Side-chain swaps in a nanobody against a RelE/ParE family toxin

The starting design is a 119-residue nanobody (VHH), modelled against a largely helical face of a type II toxin-antitoxin system RelE/ParE family toxin from a Deltaproteobacteria bacterium. Every structure and every effect on binding described here comes from computation rather than measurement.

Target sequence: MKITLTEAFQRDAKTLAAPEQAALLEVLLKIPASLKDLHRHQGLGLRKIHASGVFEARVGLGLRIVFGYRENEIFLHRVGTHEDVRRYLKSL

Starting nanobody sequence: QVQLVESGGGLVQAGGSLRLSCGASGTIDSIIFMGWYRQASGKQRELVASIFSNGLTLYADSVKGRFTISRDNAKNTVYLQMNSLKPEDTAVYYCKAFVSTADGANAYWGQGTQVTVSS

The predicted pose of the binder on its target:
């Protein structure tokens, strides 16, 4: 499984507080398994949010991670609030 | 299986420095990231620093500017340079690695190395 980080994601991740960064790392471990069985890790709230193959998952209580998934490769796009995700989706 | 071996812990006076090392060995396809966690007596384990395969680093606020994480890709080894140590940095430091597999990713923990900072 290949995981690619965009510059936007890297900037987002660096702005997170330490507990949020820890939660992000734990979520990254769980995403590969959850993509194979969407019911396996329902605590992540993993779902497809755009027809182009964009997904979201929960990070802690107030954050979401946005990523693309295709051909056993994950592309991390953003991590931020629900409003940040809405804004990202409008830009697609 | 992957094994993580930590070294470099010890006793140091406040203001001093230590360098921790963690080598990963075994059947390794690729490492997604490696990092350091610490647990002080009576407290929860907390993230200290992590480094991704692409070089992205993340730090706890309490260690920014004092600690530096780095890696040697050829040796699957991560280092934590700990400068300006304070008594509050006293803890067992654990190495963690997230390793890619055919089925996803797995986490591995080291056994820990004690760091004690005396005032």
């Amino acid at each position: 499984m290949k995981i690619t980080l965009t510059e936007a994601f890297q900037r987002d991740a660096k702005t997170l507080a330490a507990p949020e960064q820890a939660a992000l790392l734990e979520v990254l471990l769980k995403i590969p398994a959850s993509l194979k069985d969407l019911h396996r890790h329902q605590g992540l709230g993993l779902r497809k949010i755009h027809a182009s193959g964009v997904f979201e998952a929960r990070v802690g209580l107030g954050l979401r991670i946005v990523f693309g998934y295709r051909e056993n490769e994950i592309f991390l796009h953003r991590v931020g609030t629900h409003e940040d995700v809405r804004r990202y989706l409008k830009s697609l | 299986q992957v094994q993580l071996v930590e070294s470099g812990g010890g006793l140091v006076q406040a203001g001093g420095s230590l360098r921790l090392s963690c080598g990963a060995s075994g059947t390794i396809d690729s490492i997604i990231f490696m990092g350091w966690y610490r647990q002080a007596s009576g407290k929860q384990r907390e993230l200290v620093a992590s480094i991704f395969s692409n070089g992205l680093t993340l730090y706890a606020d309490s260690v920014k500017g004092r600690f530096t994480i780095s890696r040697d890709n050829a040796k699957n080894t991560v280092y934590l340079q700990m400068n300006s140590l304070k008594p509050e940095d006293t803890a067992v430091y654990y190495c963690k690695a997230f390793v890619s597999t055919a089925d996803g990713a797995n986490a591995y923990w080291g056994q820990g190395t004690q760091v004690t900072v005396s005032s």

Residues are numbered sequentially along each chain, not by an antibody scheme. In the binder's CDR1, I32 rests on target I3, and F33 on target L25. In CDR2, F52 meets target L5, L25 and L28, L56 lies against target L5, Q10 and K14, and L58 touches target A13 and Q21. Framework residue L47 covers target Q21, A22 and L25. In CDR3, F98 and A107 share target L29, K96 forms a salt bridge with target E26, S100 hydrogen-bonds to the backbone of target M1, and the backbone of D103 hydrogen-bonds to target K36. This design is the first running best, and all swaps are in the binder.

1. What does F33R do in CDR1? It is predicted to destabilize the complex severely. The phenylalanine lies against target L25, whereas the arginine variant cannot be placed reliably on the target. A charged group is probably a poor substitute for a ring that covers a leucine. The starting design remains the running best.

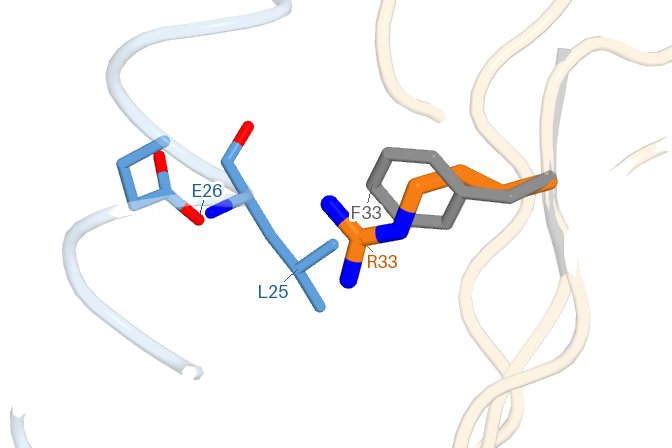
F33R laid onto the earlier design's pose near target L25 and E26, with the old side chain gray, the new one orange and target residues blue. The close-ups each come from a single predicted structure, whose polar contacts are dashed; only those that persist from model to model count as bonds in the text.

2. How does F52Y, which adds a hydroxyl in CDR2, fare? Computed binding goes down sharply. F52 sits among target L5, L25 and L28, and with tyrosine no dependable pose emerges. Those leucine side chains offer a hydroxyl no hydrogen-bond partner, so burying it is likely to be costly. F52 stays.

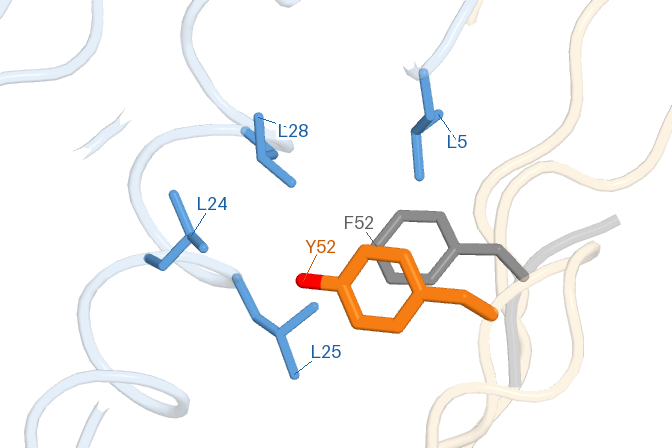
F52Y with target L5, L24, L25 and L28.

3. What follows from F98W in CDR3? The swap is expected to reduce affinity, and it is not kept. Phenylalanine contacts target L29, while tryptophan spreads across I3, L28, L29 and P32. The wider contact does not explain the loss, though the larger ring may fit this space awkwardly.

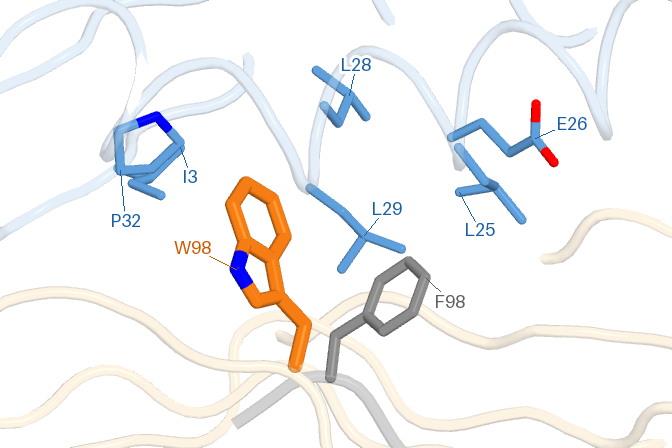
F98W with target I3, L25, E26, L28, L29 and P32.

4. Does D103Q, which removes a negative charge from CDR3, change anything? It is predicted to be neutral. The backbone hydrogen bond to target K36 gives way to a glancing contact, which suggests that this bond contributes little. The running best is unchanged.

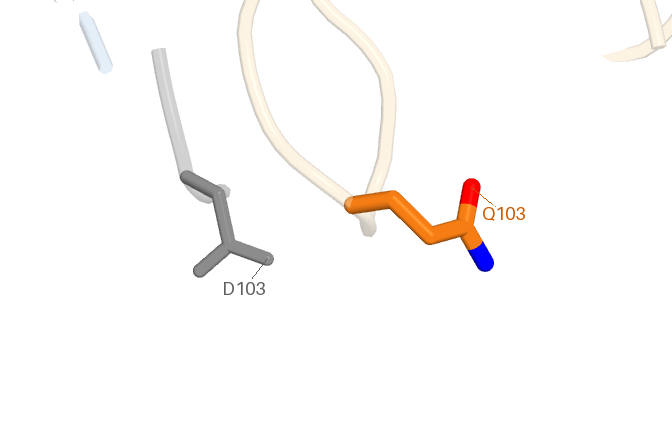
D103Q, with the old binder laid onto the new pose and no target residue near enough to draw.

5. What happens with F98H in CDR3? Computed binding goes up greatly, and this variant becomes the running best. Histidine keeps the contact with target L29 and also reaches L25. Elsewhere, the backbone of binder Y59 gains a hydrogen bond to target Q21, while binder S100 and D103 lose theirs to target M1 and K36. The smaller ring may let the nanobody settle more comfortably against the helix that carries Q21, L25 and L29.

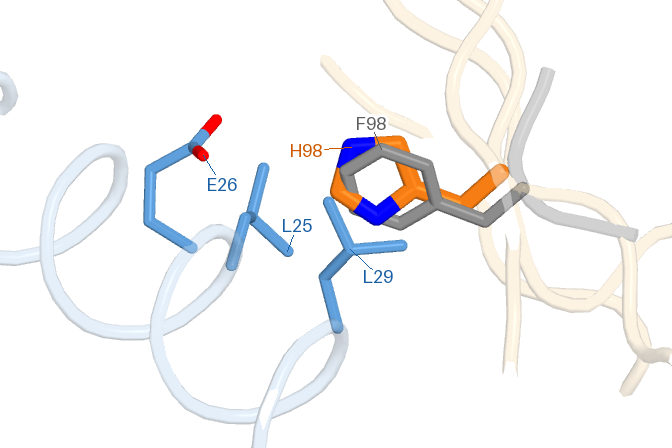
F98H with target L25, E26 and L29.

6. How does the complex respond to A107V in CDR3? The swap is predicted to be strongly deleterious. Alanine's methyl group sits against target L29, and the valine variant has no convincing docked arrangement. There is probably too little room here for a branched side chain, and A107 is retained.

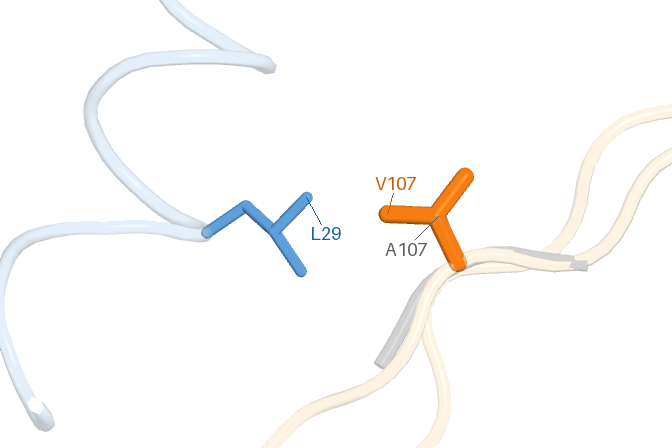
A107V laid onto the earlier design's pose, beside target L29.

7. What about A105L, in the same loop? It is expected to enhance affinity. Alanine only grazes target L29, but leucine lies against both L29 and P32. The longer side chain appears to cover nonpolar surface that a methyl group can hardly reach. L105 joins H98 in the running best.

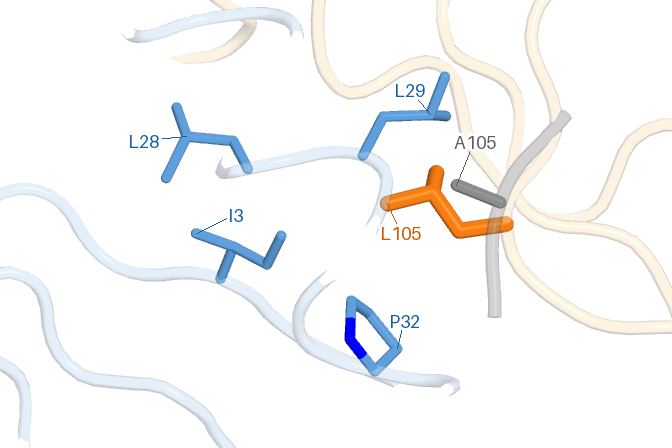
A105L with target I3, L28, L29 and P32.

8. What is the effect of H98D in CDR3? It is predicted to diminish binding greatly. Histidine rests on target L25 and L29, whereas aspartate loses L25 and scarcely reaches L29. Lost packing and a negative charge beside leucines are both plausible causes, and nearby target E26 may add repulsion. H98 stays.

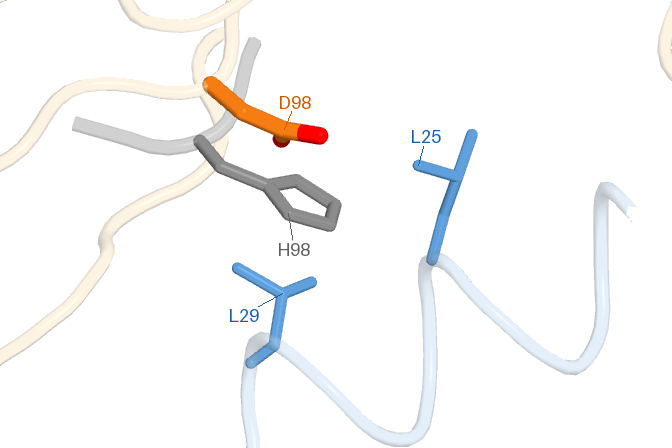
H98D with target L25 and L29.

9. How does L56K in CDR2 turn out? Computed binding drops steeply, so the swap is set aside. Leucine contacts target L5, Q10 and K14, while the lysine variant's position on the target is uncertain. The site seems to need a nonpolar group against L5 and the carbon stems of Q10 and K14, and a positive charge may also be repelled by K14.

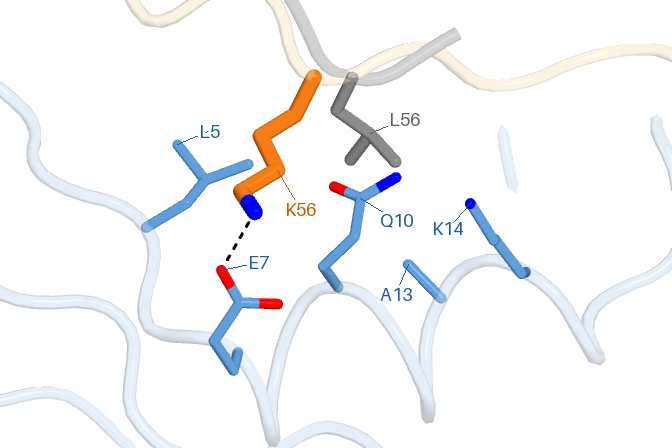
L56K with target L5, E7, Q10, A13 and K14.

10. What comes of T57S, which takes a methyl group out of CDR2? Predicted binding stays about the same. Threonine and serine alike only brush target K14, so the methyl group apparently does little at the interface. The running best keeps T57.

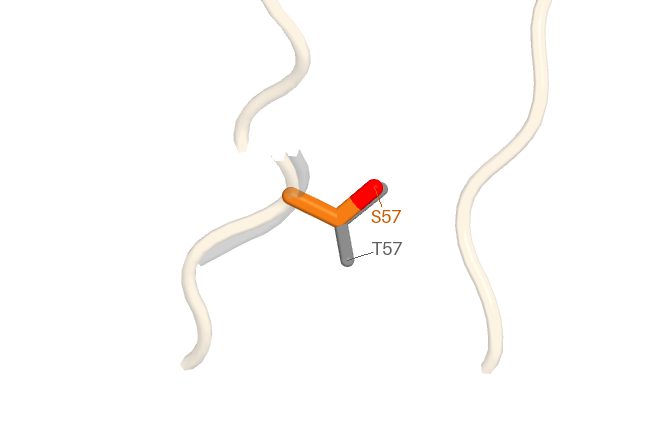
T57S, with no target residue close enough to be shown.

11. How does N54G in CDR2 affect the complex? It is predicted to destabilize it markedly. Asparagine hydrogen-bonds to target Q10, which glycine hardly touches. Other contacts go too: binder L47 with target L25, binder L56 with target L5, and the backbone bond from binder Y59 to target Q21. Losing the side chain, perhaps together with glycine's flexibility, seems to loosen the wider interface. N54 is kept.

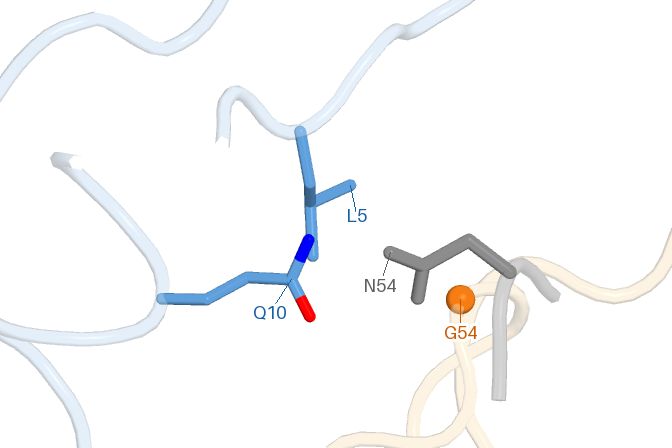
N54G with target L5 and Q10.

12. What do F52V and T57D do together in CDR2? The pair is expected to reduce affinity drastically, and neither swap is carried forward. Beforehand, F52 nestles against target L5, L25 and L28, and T57 skims target K14. Afterwards there is no trustworthy pose. Valine may leave a gap among the leucines, but its effect cannot be separated from that of the new charge at 57.

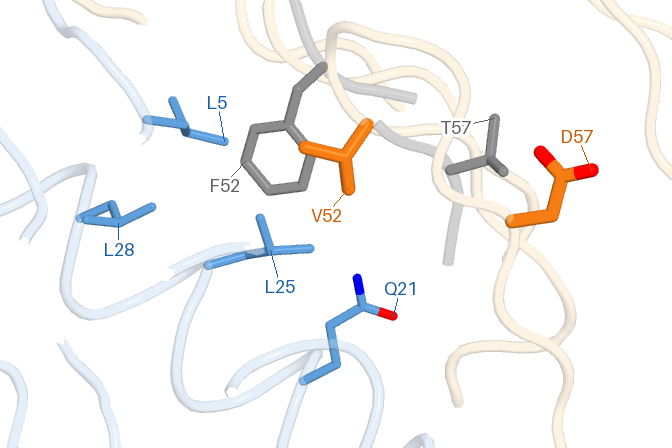
F52V and T57D with target L5, Q21, L25 and L28.

13. What results from pairing F33Y in CDR1 with L56F in CDR2? Together they are predicted to boost binding, and both enter the running best. Y33 rests on target L25 just as phenylalanine does. F56 retains leucine's contacts with target L5, Q10 and K14 and adds A13. Fuller coverage of that patch is a reasonable explanation, but neither swap is tested alone, so the credit belongs to the pair.

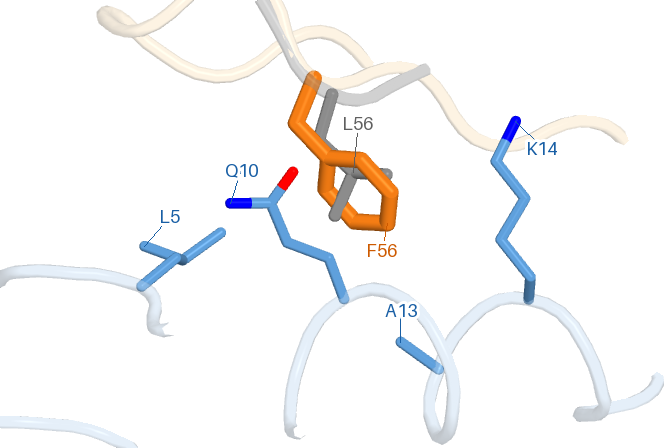
L56F with target L5, Q10, A13 and K14.

14. Where does Y33R in CDR1 lead? Computed binding falls a long way. Tyrosine covers target L25, and the arginine variant finds no well-defined placement. This echoes F33R and supports the inference that the site suits an aromatic ring much better than a flexible, charged chain. Y33 remains.

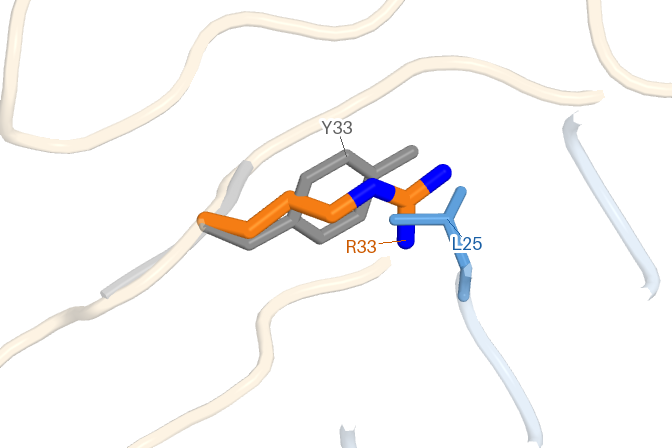
Y33R laid onto the earlier design's pose, beside target L25.

15. How do N54Y and Y59F, both in CDR2, fare as a pair? They are predicted to be highly deleterious, and both are dropped. In the running best, N54 now only grazes target L5 and Q10. Y54 contacts target L5, Q10, A13, K14 and Q21 and hydrogen-bonds to Q21, while F59 loses the backbone bond to Q21 and holds no steady contact. The pose shifts: binder F52 and F56 gain target Q21, and binder L58 gains target A18, but binder L47 leaves target Q21, A22 and L25. The new contacts may come at the cost of the framework's seat on the helix, although neither swap can be blamed alone.

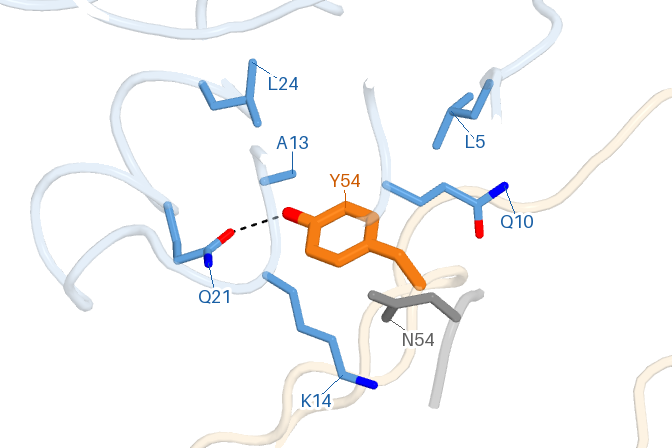
N54Y, with the old binder laid onto the new pose, near target L5, Q10, A13, K14, Q21 and L24.

16. What does F56V do in CDR2? It is predicted to diminish binding severely. The ring spans target L5, Q10, A13 and K14, and the valine variant cannot be docked with any certainty. Since leucine also serves here, valine is probably too short, and being nonpolar is not enough. F56 stays.

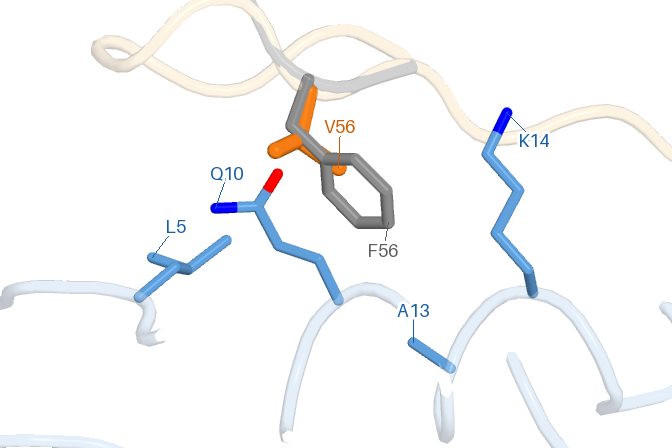
F56V laid onto the earlier design's pose, with target L5, Q10, A13 and K14.

17. Does N106M in CDR3 make a difference? Affinity is expected to be essentially unchanged. Methionine, like asparagine, makes only a passing contact with target L29, so the added nonpolar surface seems to go unused. The running best retains N106.

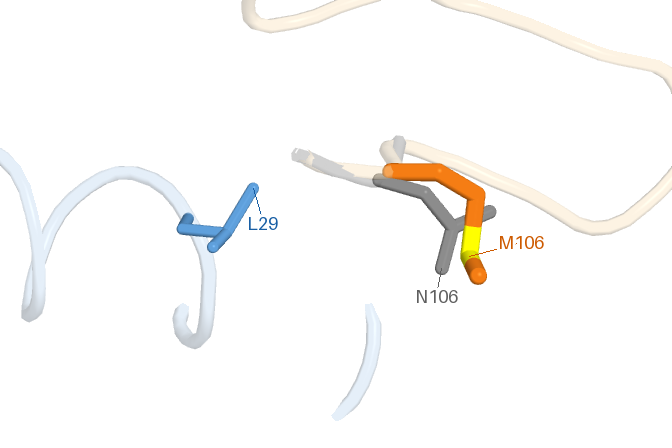
N106M with target L29.

18. What is the result of H98L in CDR3? Computed binding holds roughly level, and H98 stays. Histidine contacts target L25 and L29, while leucine contacts L28 and L29. Nearby, binder L105 trades target L29 for M1. Taken with the other variants at 98, this suggests that moderate size and the absence of a negative charge matter more than histidine's particular chemistry.

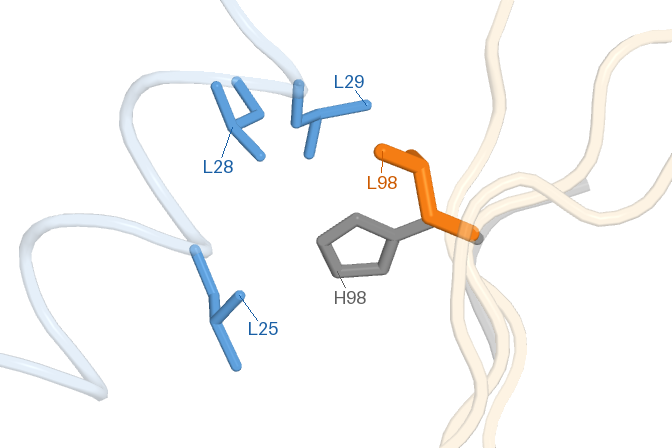
H98L with target L25, L28 and L29.

The best design overall carries F33Y, L56F, F98H and A105L. Its interface is modelled with confidence, and its predicted binding is far better than that of the starting design.

Final nanobody sequence: QVQLVESGGGLVQAGGSLRLSCGASGTIDSIIYMGWYRQASGKQRELVASIFSNGFTLYADSVKGRFTISRDNAKNTVYLQMNSLKPEDTAVYYCKAHVSTADGLNAYWGQGTQVTVSS

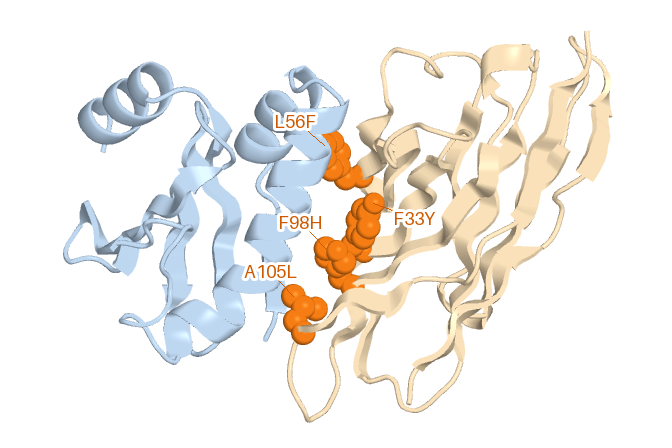
The whole final complex, with the target pale blue, the binder pale orange and the side chains that differ from the start as orange spheres.

Against this target, the predictions favor closely fitted, mostly nonpolar cover for the surface formed by target L5, L25, L28 and L29. On the binder, that means phenylalanine at 52, phenylalanine or tyrosine at 33, and a large hydrophobic residue at 56, where phenylalanine also reaches target A13. Around target L29, they favor histidine or leucine at 98, leucine at 105 extending to target P32, and a small alanine at 107.

The best model also keeps binder I32 on target I3, binder L47 and L58 around target Q21, the salt bridge from binder K96 to target E26, and backbone hydrogen bonds from binder T57 and Y59 to target K14 and Q21, though no variant isolates their worth. Asparagine is the best-supported choice at 54, and the single swaps tried at 57, 103 and 106 make little predicted difference.

The predictions disfavor arginine at 33, a hydroxyl on the ring at 52, glycine at 54, lysine or valine at 56, aspartate or a bulky ring at 98, and valine at 107. Added bulk is favored where it appears to reach uncovered nonpolar surface while leaving the rest of the nanobody seated, and touching more target residues does not by itself raise computed binding.